The starting design is an antibody Fv that sits against a largely helical patch of its target, a helix-turn-helix transcriptional regulator from Eubacteriales. All structures and binding effects described here are computed predictions, not laboratory measurements.

Target: MNEFLLKFRKEKKLTQEEFSDLLGITLTYYSKIELGLRNPSYNFLNKFKSAFPNASIDDIFFRQYVHEMCS

Starting design: VH: EVQLEESGPELVKPGASVKISCKASGYTFTDYSMNWLRQKPGQGLEWIGWVKGDYKNYNEKFKDKATLTADTSSSIVYMHLSSLTSDDNAVYFCTRSSLAYAFAYWGEGTLLTVSS VL: DILMTQTPLSLPVSLGDQASISCRSSQSLVDSDGNDRLEWYLQKPGQSPTLLIYKADNRASGVPDRFSGSGSGTDFTLKISRVEAEDLGVYYCFQQLNSPKTFGAGTKLEVK

Predicted complex (target, then binder):
Amino acid sequence: MNEFLLKFRKEKKLTQEEFSDLLGITLTYYSKIELGLRNPSYNFLNKFKSAFPNASIDDIFFRQYVHEMCS
Amino acid sequence: EVQLEESGPELVKPGASVKISCKASGYTFTDYSMNWLRQKPGQGLEWIGWVKGDYKNYNEKFKDKATLTADTSSSIVYMHLSSLTSDDNAVYFCTRSSLAYAFAYWGEGTLLTVSS
Amino acid sequence: DILMTQTPLSLPVSLGDQASISCRSSQSLVDSDGNDRLEWYLQKPGQSPTLLIYKADNRASGVPDRFSGSGSGTDFTLKISRVEAEDLGVYYCFQQLNSPKTFGAGTKLEVK
Repeated sequence: MNEFLLKFRKEKKLTQEEFSDLLGITLTYYSKIELGLRNPSYNFLNKFKSAFPNASIDDIFFRQYVHEMCS
Repeated sequence: EVQLEESGPELVKPGASVKISCKASGYTFTDYSMNWLRQKPGQGLEWIGWVKGDYKNYNEKFKDKATLTADTSSSIVYMHLSSLTSDDNAVYFCTRSSLAYAFAYWGEGTLLTVSS
Repeated sequence: DILMTQTPLSLPVSLGDQASISCRSSQSLVDSDGNDRLEWYLQKPGQSPTLLIYKADNRASGVPDRFSGSGSGTDFTLKISRVEAEDLGVYYCFQQLNSPKTFGAGTKLEVK
């Protein structure tokens, strides 16, 4: 569902378990965000930026906002 | 065949540091995380953390004790343990993950003895 | 942290008996795919642990069918239908749902 987040994780060759560990969040919470069942909170986005400081939050999370509105 | 070769037993003085190694073979090293576990004498297992290339994650309990690194060119994972006390006496295992479960392949364990 | 509670801590058996080991978690281990992130490991005397069961009820490759896992959510059971001498050792349950990854305290399976 969240295609760009999935692609970002897959390009780093990380499992959902490893990725959630690096973010410091639960696997279940991460999985729901990746599936598009929950929107990322400010707390999530802060943890994401801390773990991946060179990642573009806009490219990963806000391009999907346009995708979700168009579907 | 997947093999994990841990470095040999260590006898060290209190206050010292030690670096334990785990050499991996039989698979593509960067495809799987390597975990470290501790087992104190006569006790159960504790998860210390994992390393995968430059990525690392620690059990908060061990964040000030253990440092994990990987040398991808040699396929070796290292665990550095600092400020050693007798509380650090244990066997330390390296173990490789799989896609389905946490600890698919195991090293033989490295016995660490901290003595005065 | 997810607390894993094993009972009993020691389980004396006669060879050929059935053995049953309980593991309870302080939180549900069900992931978003509906899988229980619960594993069972055996550590034989003087050896490294080895995987027996993953996702609560799947036997790892090479594990005899006398070992079976069951349970869901917070309550899990490992059964050994006919205990053999090679089955003696310490059994650990383990959760991989949340960090820190945590083990139960272990159940020592030993001869009466």

Numbering runs sequentially along each chain, and residues without a heavy-chain or light-chain label belong to the target. Heavy-chain S33, W50, K52 and N57 gather around E18 and D21, with heavy-chain K52 forming a salt bridge to E18. Heavy-chain Y55 rests against K12, L14 and L22. Light-chain R37 and K101 form salt bridges with E17 and D21 respectively, and light-chain N98 touches T26. Each step edits the baseline, meaning the best design so far.

What follows from R to Q at light-chain position 37, the CDR-L1 residue paired with E17? The modelled interaction gets weaker, and the starting design remains the baseline. Glutamine finds no lasting contact with the target, so the lost charge pair is the likely cost.

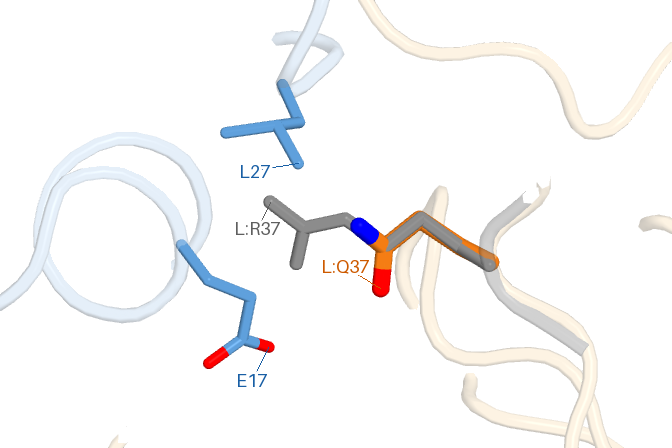
R to Q at light-chain position 37, with the old side chain gray, the new one orange, and target residues E17 and L27 blue. In every panel, a dashed line is a polar contact in that particular model; some don't hold up in repeat predictions, and the text doesn't count them.

How does K to R fare at light-chain position 101 in CDR-L3, where lysine pairs with D21? It strengthens the modelled interaction and becomes part of the baseline. Arginine makes the same salt bridge, so the contacts alone do not explain the gain. Its broad guanidinium group may meet the carboxylate at a better angle.

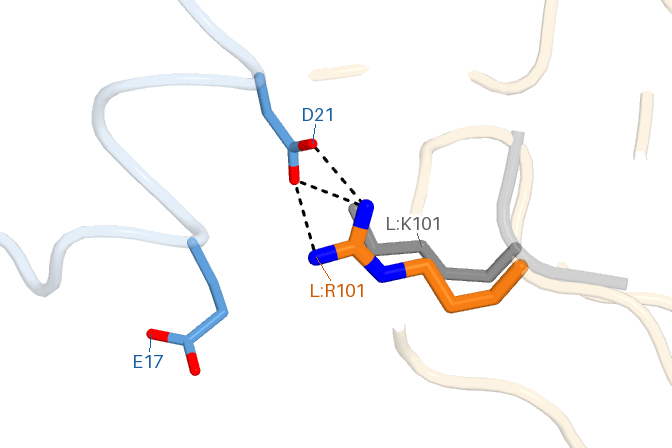
K to R at light-chain position 101, with target E17 and D21.

What about R to I at light-chain position 37, putting a hydrophobic residue in place of E17's partner? The result is a weaker modelled interaction, and arginine stays. Like glutamine, isoleucine holds no stable contact, which suggests that a shorter, neutral side chain cannot engage this glutamate.

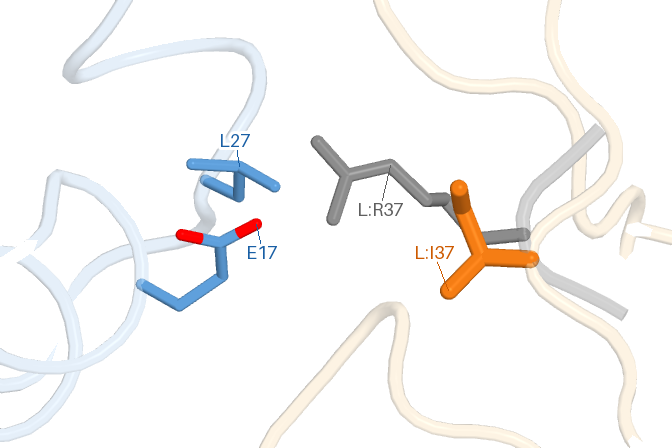
R to I at light-chain position 37, with target E17 and L27.

What happens with N to P at heavy-chain position 57 plus V to T at light-chain position 30? The CDR-H2 asparagine lies against D21 and hydrogen-bonds to its backbone, while the CDR-L1 valine only grazes T28. The modelled interaction gets much weaker, and neither edit is kept. Proline touches D21 and L22, threonine still grazes T28, and light-chain L97 now meets L27. Proline cannot donate the hydrogen bond and may strain the loop, though its effect is not isolated.

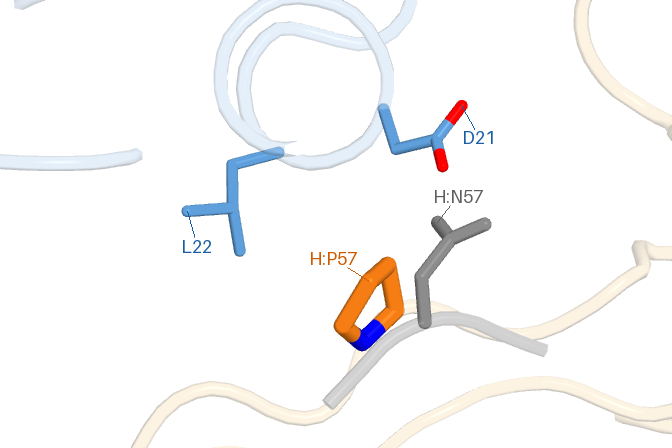
N to P at heavy-chain position 57, with target D21 and L22.

What if N to G at heavy-chain position 57 comes with N to S at light-chain position 98? In the baseline, the first asparagine holds the D21 backbone, and the second, in CDR-L3, touches T26 and hydrogen-bonds to the L27 backbone. This step greatly weakens the modelled interaction and is dropped. Neither smaller residue keeps a steady contact, which probably outweighs a new hydrogen bond from heavy-chain Y55 to K12.

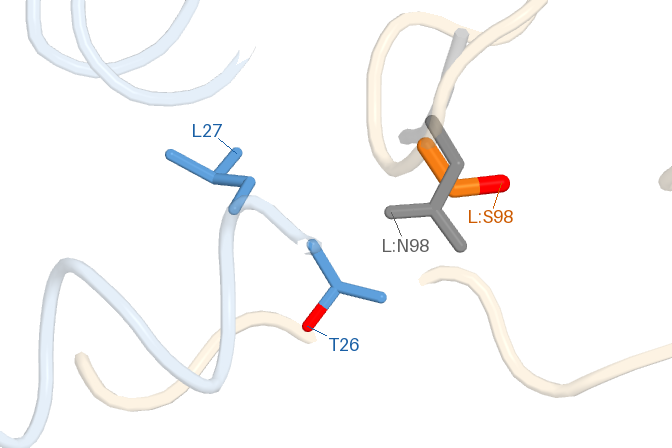
N to S at light-chain position 98, with target T26 and L27.

How does the design respond to Y to L at heavy-chain position 55, where the CDR-H2 ring lies on L14 and L22? Its modelled interaction becomes much weaker, so tyrosine stays. Leucine reaches the same residues, but heavy-chain K52 shifts its packing from E18 to K13, heavy-chain D31 pairs with K13, and light-chain Q96 meets E17. The flat ring may support its neighbours in a way that a branched side chain cannot.

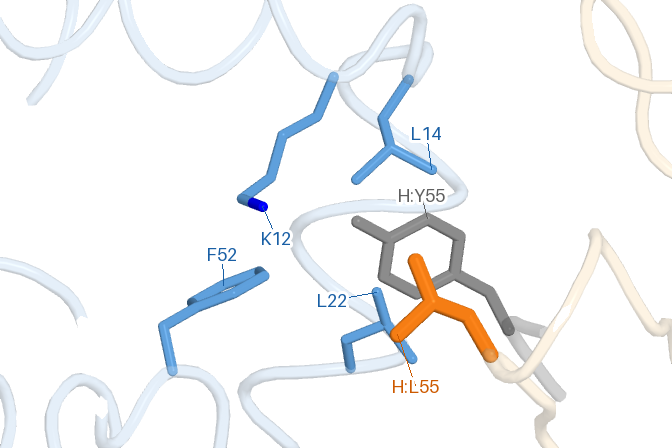
Y to L at heavy-chain position 55, with target K12, L14, L22 and F52.

What comes of R to K at light-chain position 37 with R to Y at light-chain position 101, changing the salt-bridge partners of E17 and D21? The modelled interaction weakens, and both arginines remain. Lysine preserves the E17 bridge, tyrosine leans on D21 and hydrogen-bonds to it, and light-chain S32 gains a hydrogen bond to S31. Losing the charge opposite D21 is a plausible cause, although lysine may contribute.

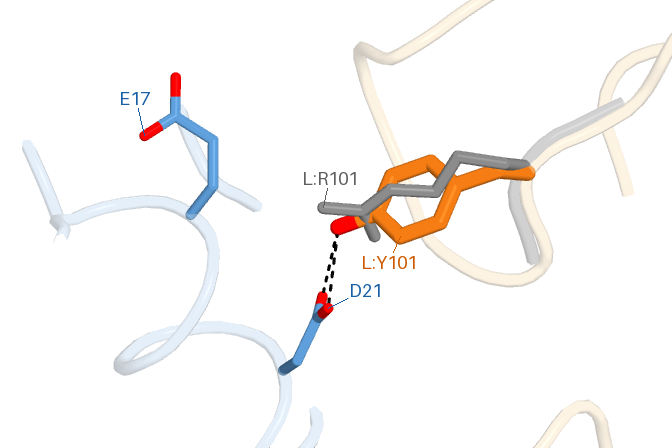
R to Y at light-chain position 101, with target E17 and D21.

What is the effect of Y to W at heavy-chain position 55 alongside R to Q at light-chain position 101? The tyrosine covers L14 and L22, and the arginine pairs with D21. A much weaker modelled interaction leaves the baseline unchanged. Tryptophan additionally reaches K12 and F52, but glutamine makes no lasting contact. D21 gains hydrogen bonds from heavy-chain N57 and light-chain S99 while losing its packing with heavy-chain W50. These gains apparently cannot replace the salt bridge, or the bulkier ring carries its own cost.

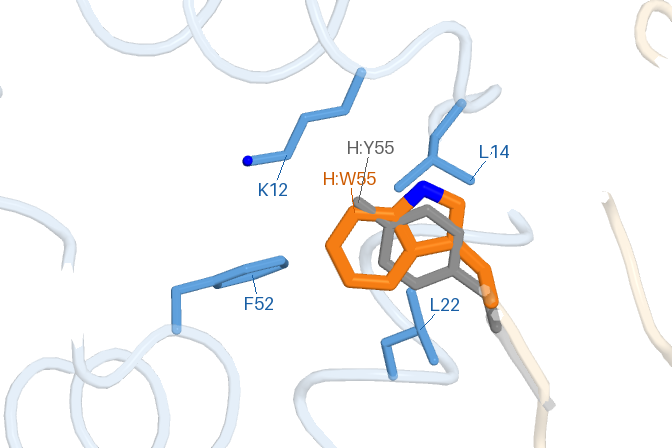
Y to W at heavy-chain position 55, with target K12, L14, L22 and F52.

Where do K to R at heavy-chain position 56 and R to F at light-chain position 101 lead? The CDR-H2 lysine merely brushes L22, whereas the light-chain arginine bridges to D21. The modelled interaction is far weaker, and both edits are discarded. The new arginine still only brushes L22, phenylalanine hardly reaches D21, and the contacts around D21 rearrange as in the previous step. Leaving that aspartate without a positive partner is again the likely problem.

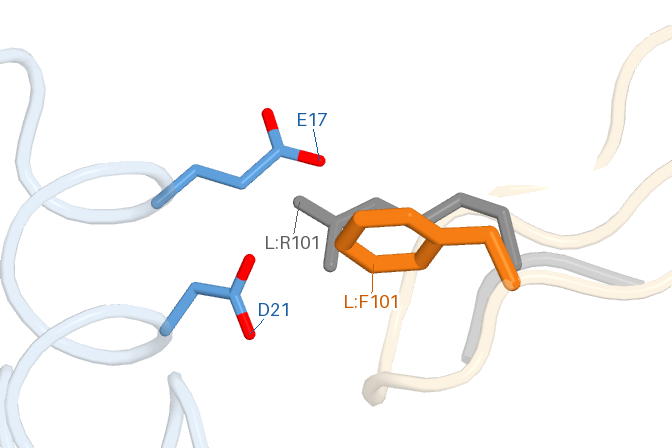
R to F at light-chain position 101, with target E17 and D21.

What does S to A do at heavy-chain position 33, whose hydroxyl hydrogen-bonds to E18 from CDR-H1? The modelled interaction stays about the same, and the baseline keeps serine. Alanine loses the bond and scarcely contacts E18. That bond seems dispensable, perhaps because heavy-chain K52 already pairs with the glutamate.

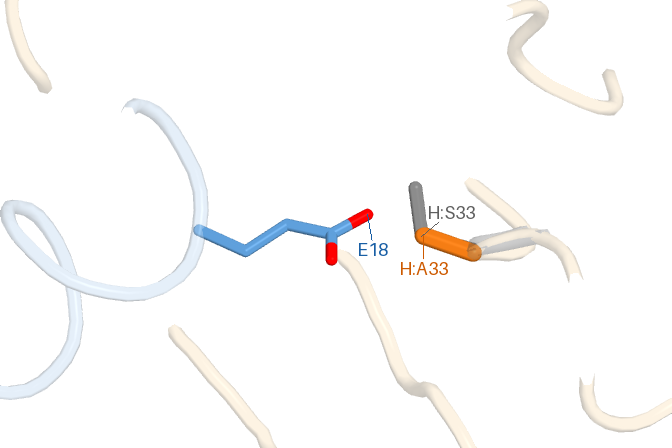
S to A at heavy-chain position 33, with target E18.

How about Y to M at heavy-chain position 55, replacing the ring over L14 and L22 with a flexible chain? The modelled interaction gets much weaker, and the edit is set aside. Methionine touches both leucines, but heavy-chain K52 loses its packing against E18 while heavy-chain D31 pairs with K13. The resemblance to the leucine edit suggests that hydrophobicity alone is insufficient here.

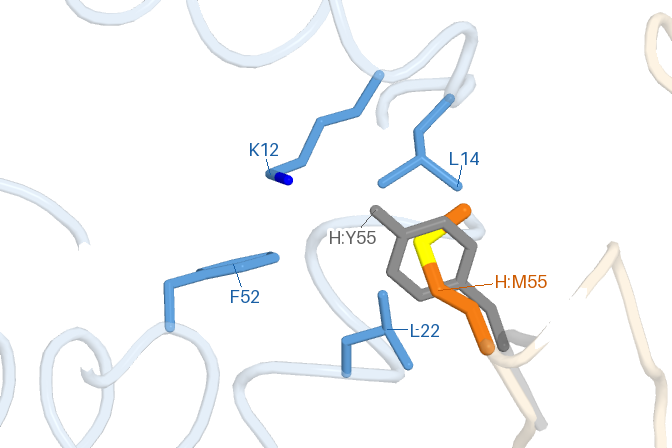
Y to M at heavy-chain position 55, with target K12, L14, L22 and F52.

What results from Y to F at heavy-chain position 55 with K to T at heavy-chain position 56? The tyrosine sits on L14 and L22, and the lysine skims L22. The modelled interaction is essentially unchanged, so the baseline stands. Phenylalanine contacts K12, L14, L22 and F52, while threonine stays at the margin. Unless the edits offset each other, the ring appears to matter more than its hydroxyl.

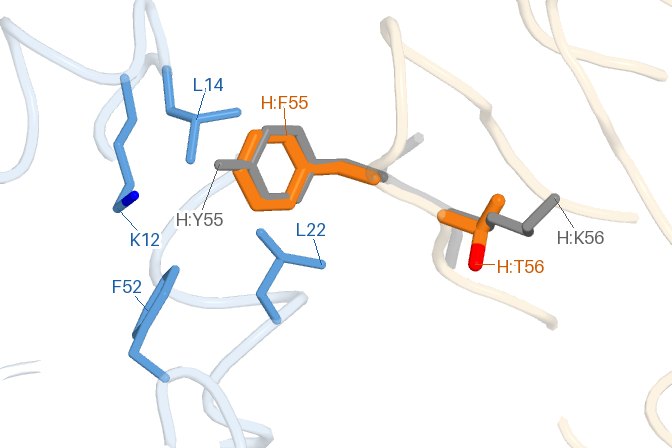
Y to F at heavy-chain position 55 and K to T at heavy-chain position 56, with target K12, L14, L22 and F52.

What happens when N to H at heavy-chain position 57 joins S to T at light-chain position 32? The asparagine touches D21 and bonds to its backbone, and the CDR-L1 serine only just reaches T28 and S31. The modelled interaction gets stronger, and both edits enter the baseline. Histidine preserves the asparagine's contacts, while threonine settles against T28, S31 and K32. Its extra methyl group plausibly improves the fit along this helix, but histidine may share the credit.

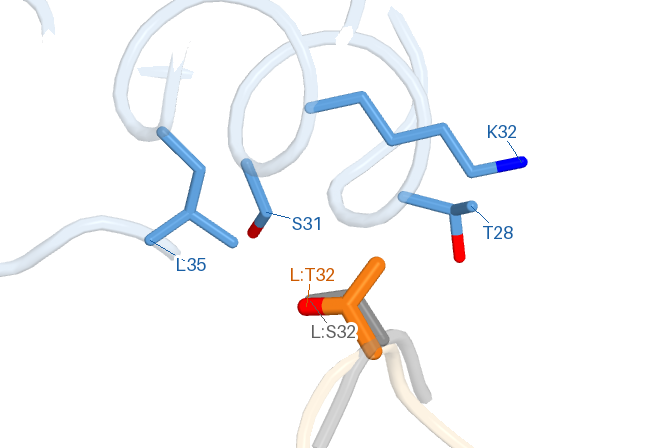
S to T at light-chain position 32, with target T28, S31, K32 and L35.

How do W to H at heavy-chain position 50 and H to A at heavy-chain position 57 fare together? The CDR-H2 tryptophan spans E18, D21 and L22 and hydrogen-bonds to D21, whose backbone the histidine holds. They make the modelled interaction much weaker and are not carried forward. The new histidine touches E18 and D21 but misses L22, alanine touches D21, and neither hydrogen bond survives. Reduced coverage and lost polar contacts probably both count.

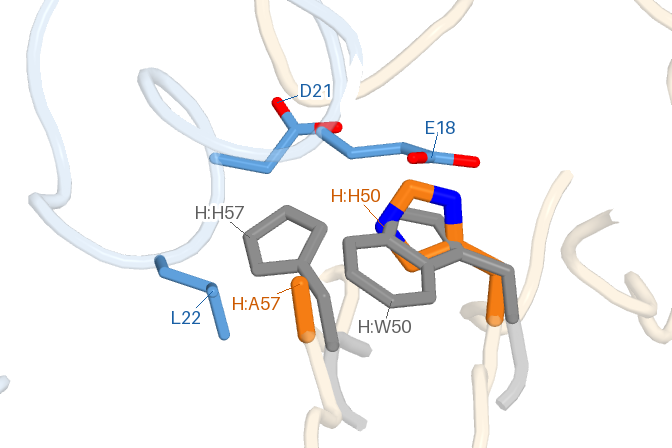
W to H at heavy-chain position 50 and H to A at heavy-chain position 57, with target E18, D21 and L22.

What follows from Y to D at heavy-chain position 55 with N to Y at light-chain position 98? The old tyrosine lies on L14 and L22, and the asparagine meets T26. The modelled interaction becomes far weaker, and the baseline holds. The variant cannot be placed reliably on the target, so its contacts are unknown. A charge beside the leucines is probably unfavorable, and the new tyrosine could crowd T26.

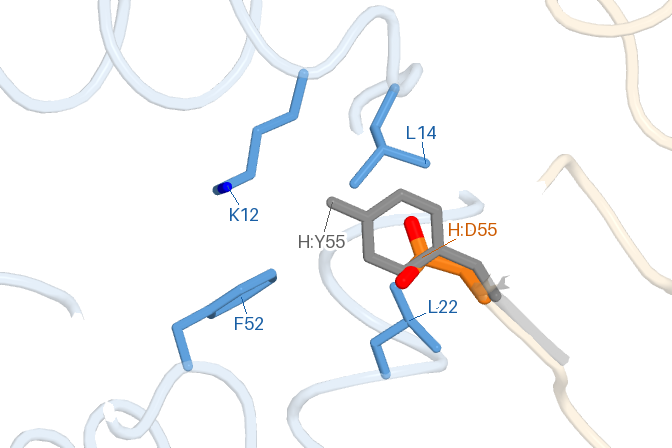
Y to D at heavy-chain position 55, laid onto the earlier design's pose, with target K12, L14, L22 and F52.

The best design overall carries N to H at heavy-chain position 57, S to T at light-chain position 32 and K to R at light-chain position 101. Its modelled interaction is much stronger than the starting design's, and its interface is predicted with confidence.

Final design: VH: EVQLEESGPELVKPGASVKISCKASGYTFTDYSMNWLRQKPGQGLEWIGWVKGDYKHYNEKFKDKATLTADTSSSIVYMHLSSLTSDDNAVYFCTRSSLAYAFAYWGEGTLLTVSS VL: DILMTQTPLSLPVSLGDQASISCRSSQSLVDTDGNDRLEWYLQKPGQSPTLLIYKADNRASGVPDRFSGSGSGTDFTLKISRVEAEDLGVYYCFQQLNSPRTFGAGTKLEVK

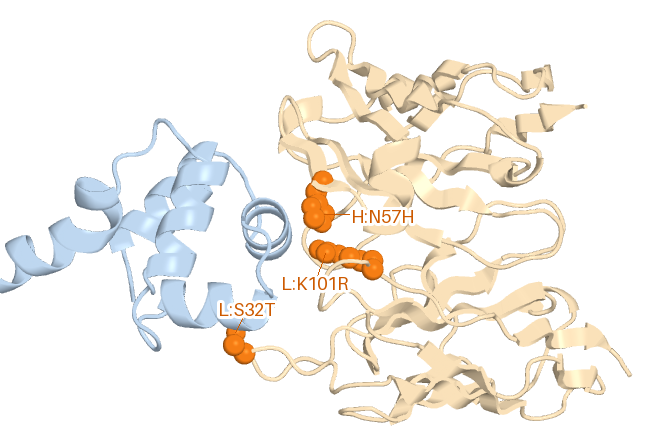
The whole final complex, with the target pale blue, the binder pale orange, and side chains that differ from the start as orange spheres.

Against this target, the predictions favor positive side chains facing the acidic helix: arginine at light-chain position 37 for E17, and arginine over lysine at light-chain position 101 for D21. Heavy-chain K52 plays the matching role at E18, though no step edits it.

Around these charges, they favor tryptophan at heavy-chain position 50, tyrosine or possibly phenylalanine at heavy-chain position 55 over L14 and L22, and a hydrogen-bond donor at heavy-chain position 57 for the D21 backbone. Histidine there does best in combination with threonine at light-chain position 32. The hydroxyl at heavy-chain position 33 appears optional.

The predictions argue against neutral replacements for either light-chain arginine and against non-aromatic residues at heavy-chain position 55. On the less certain evidence of combined edits, they also disfavor shrinking heavy-chain W50, removing the donor at heavy-chain position 57, and replacing light-chain N98 with serine or tyrosine.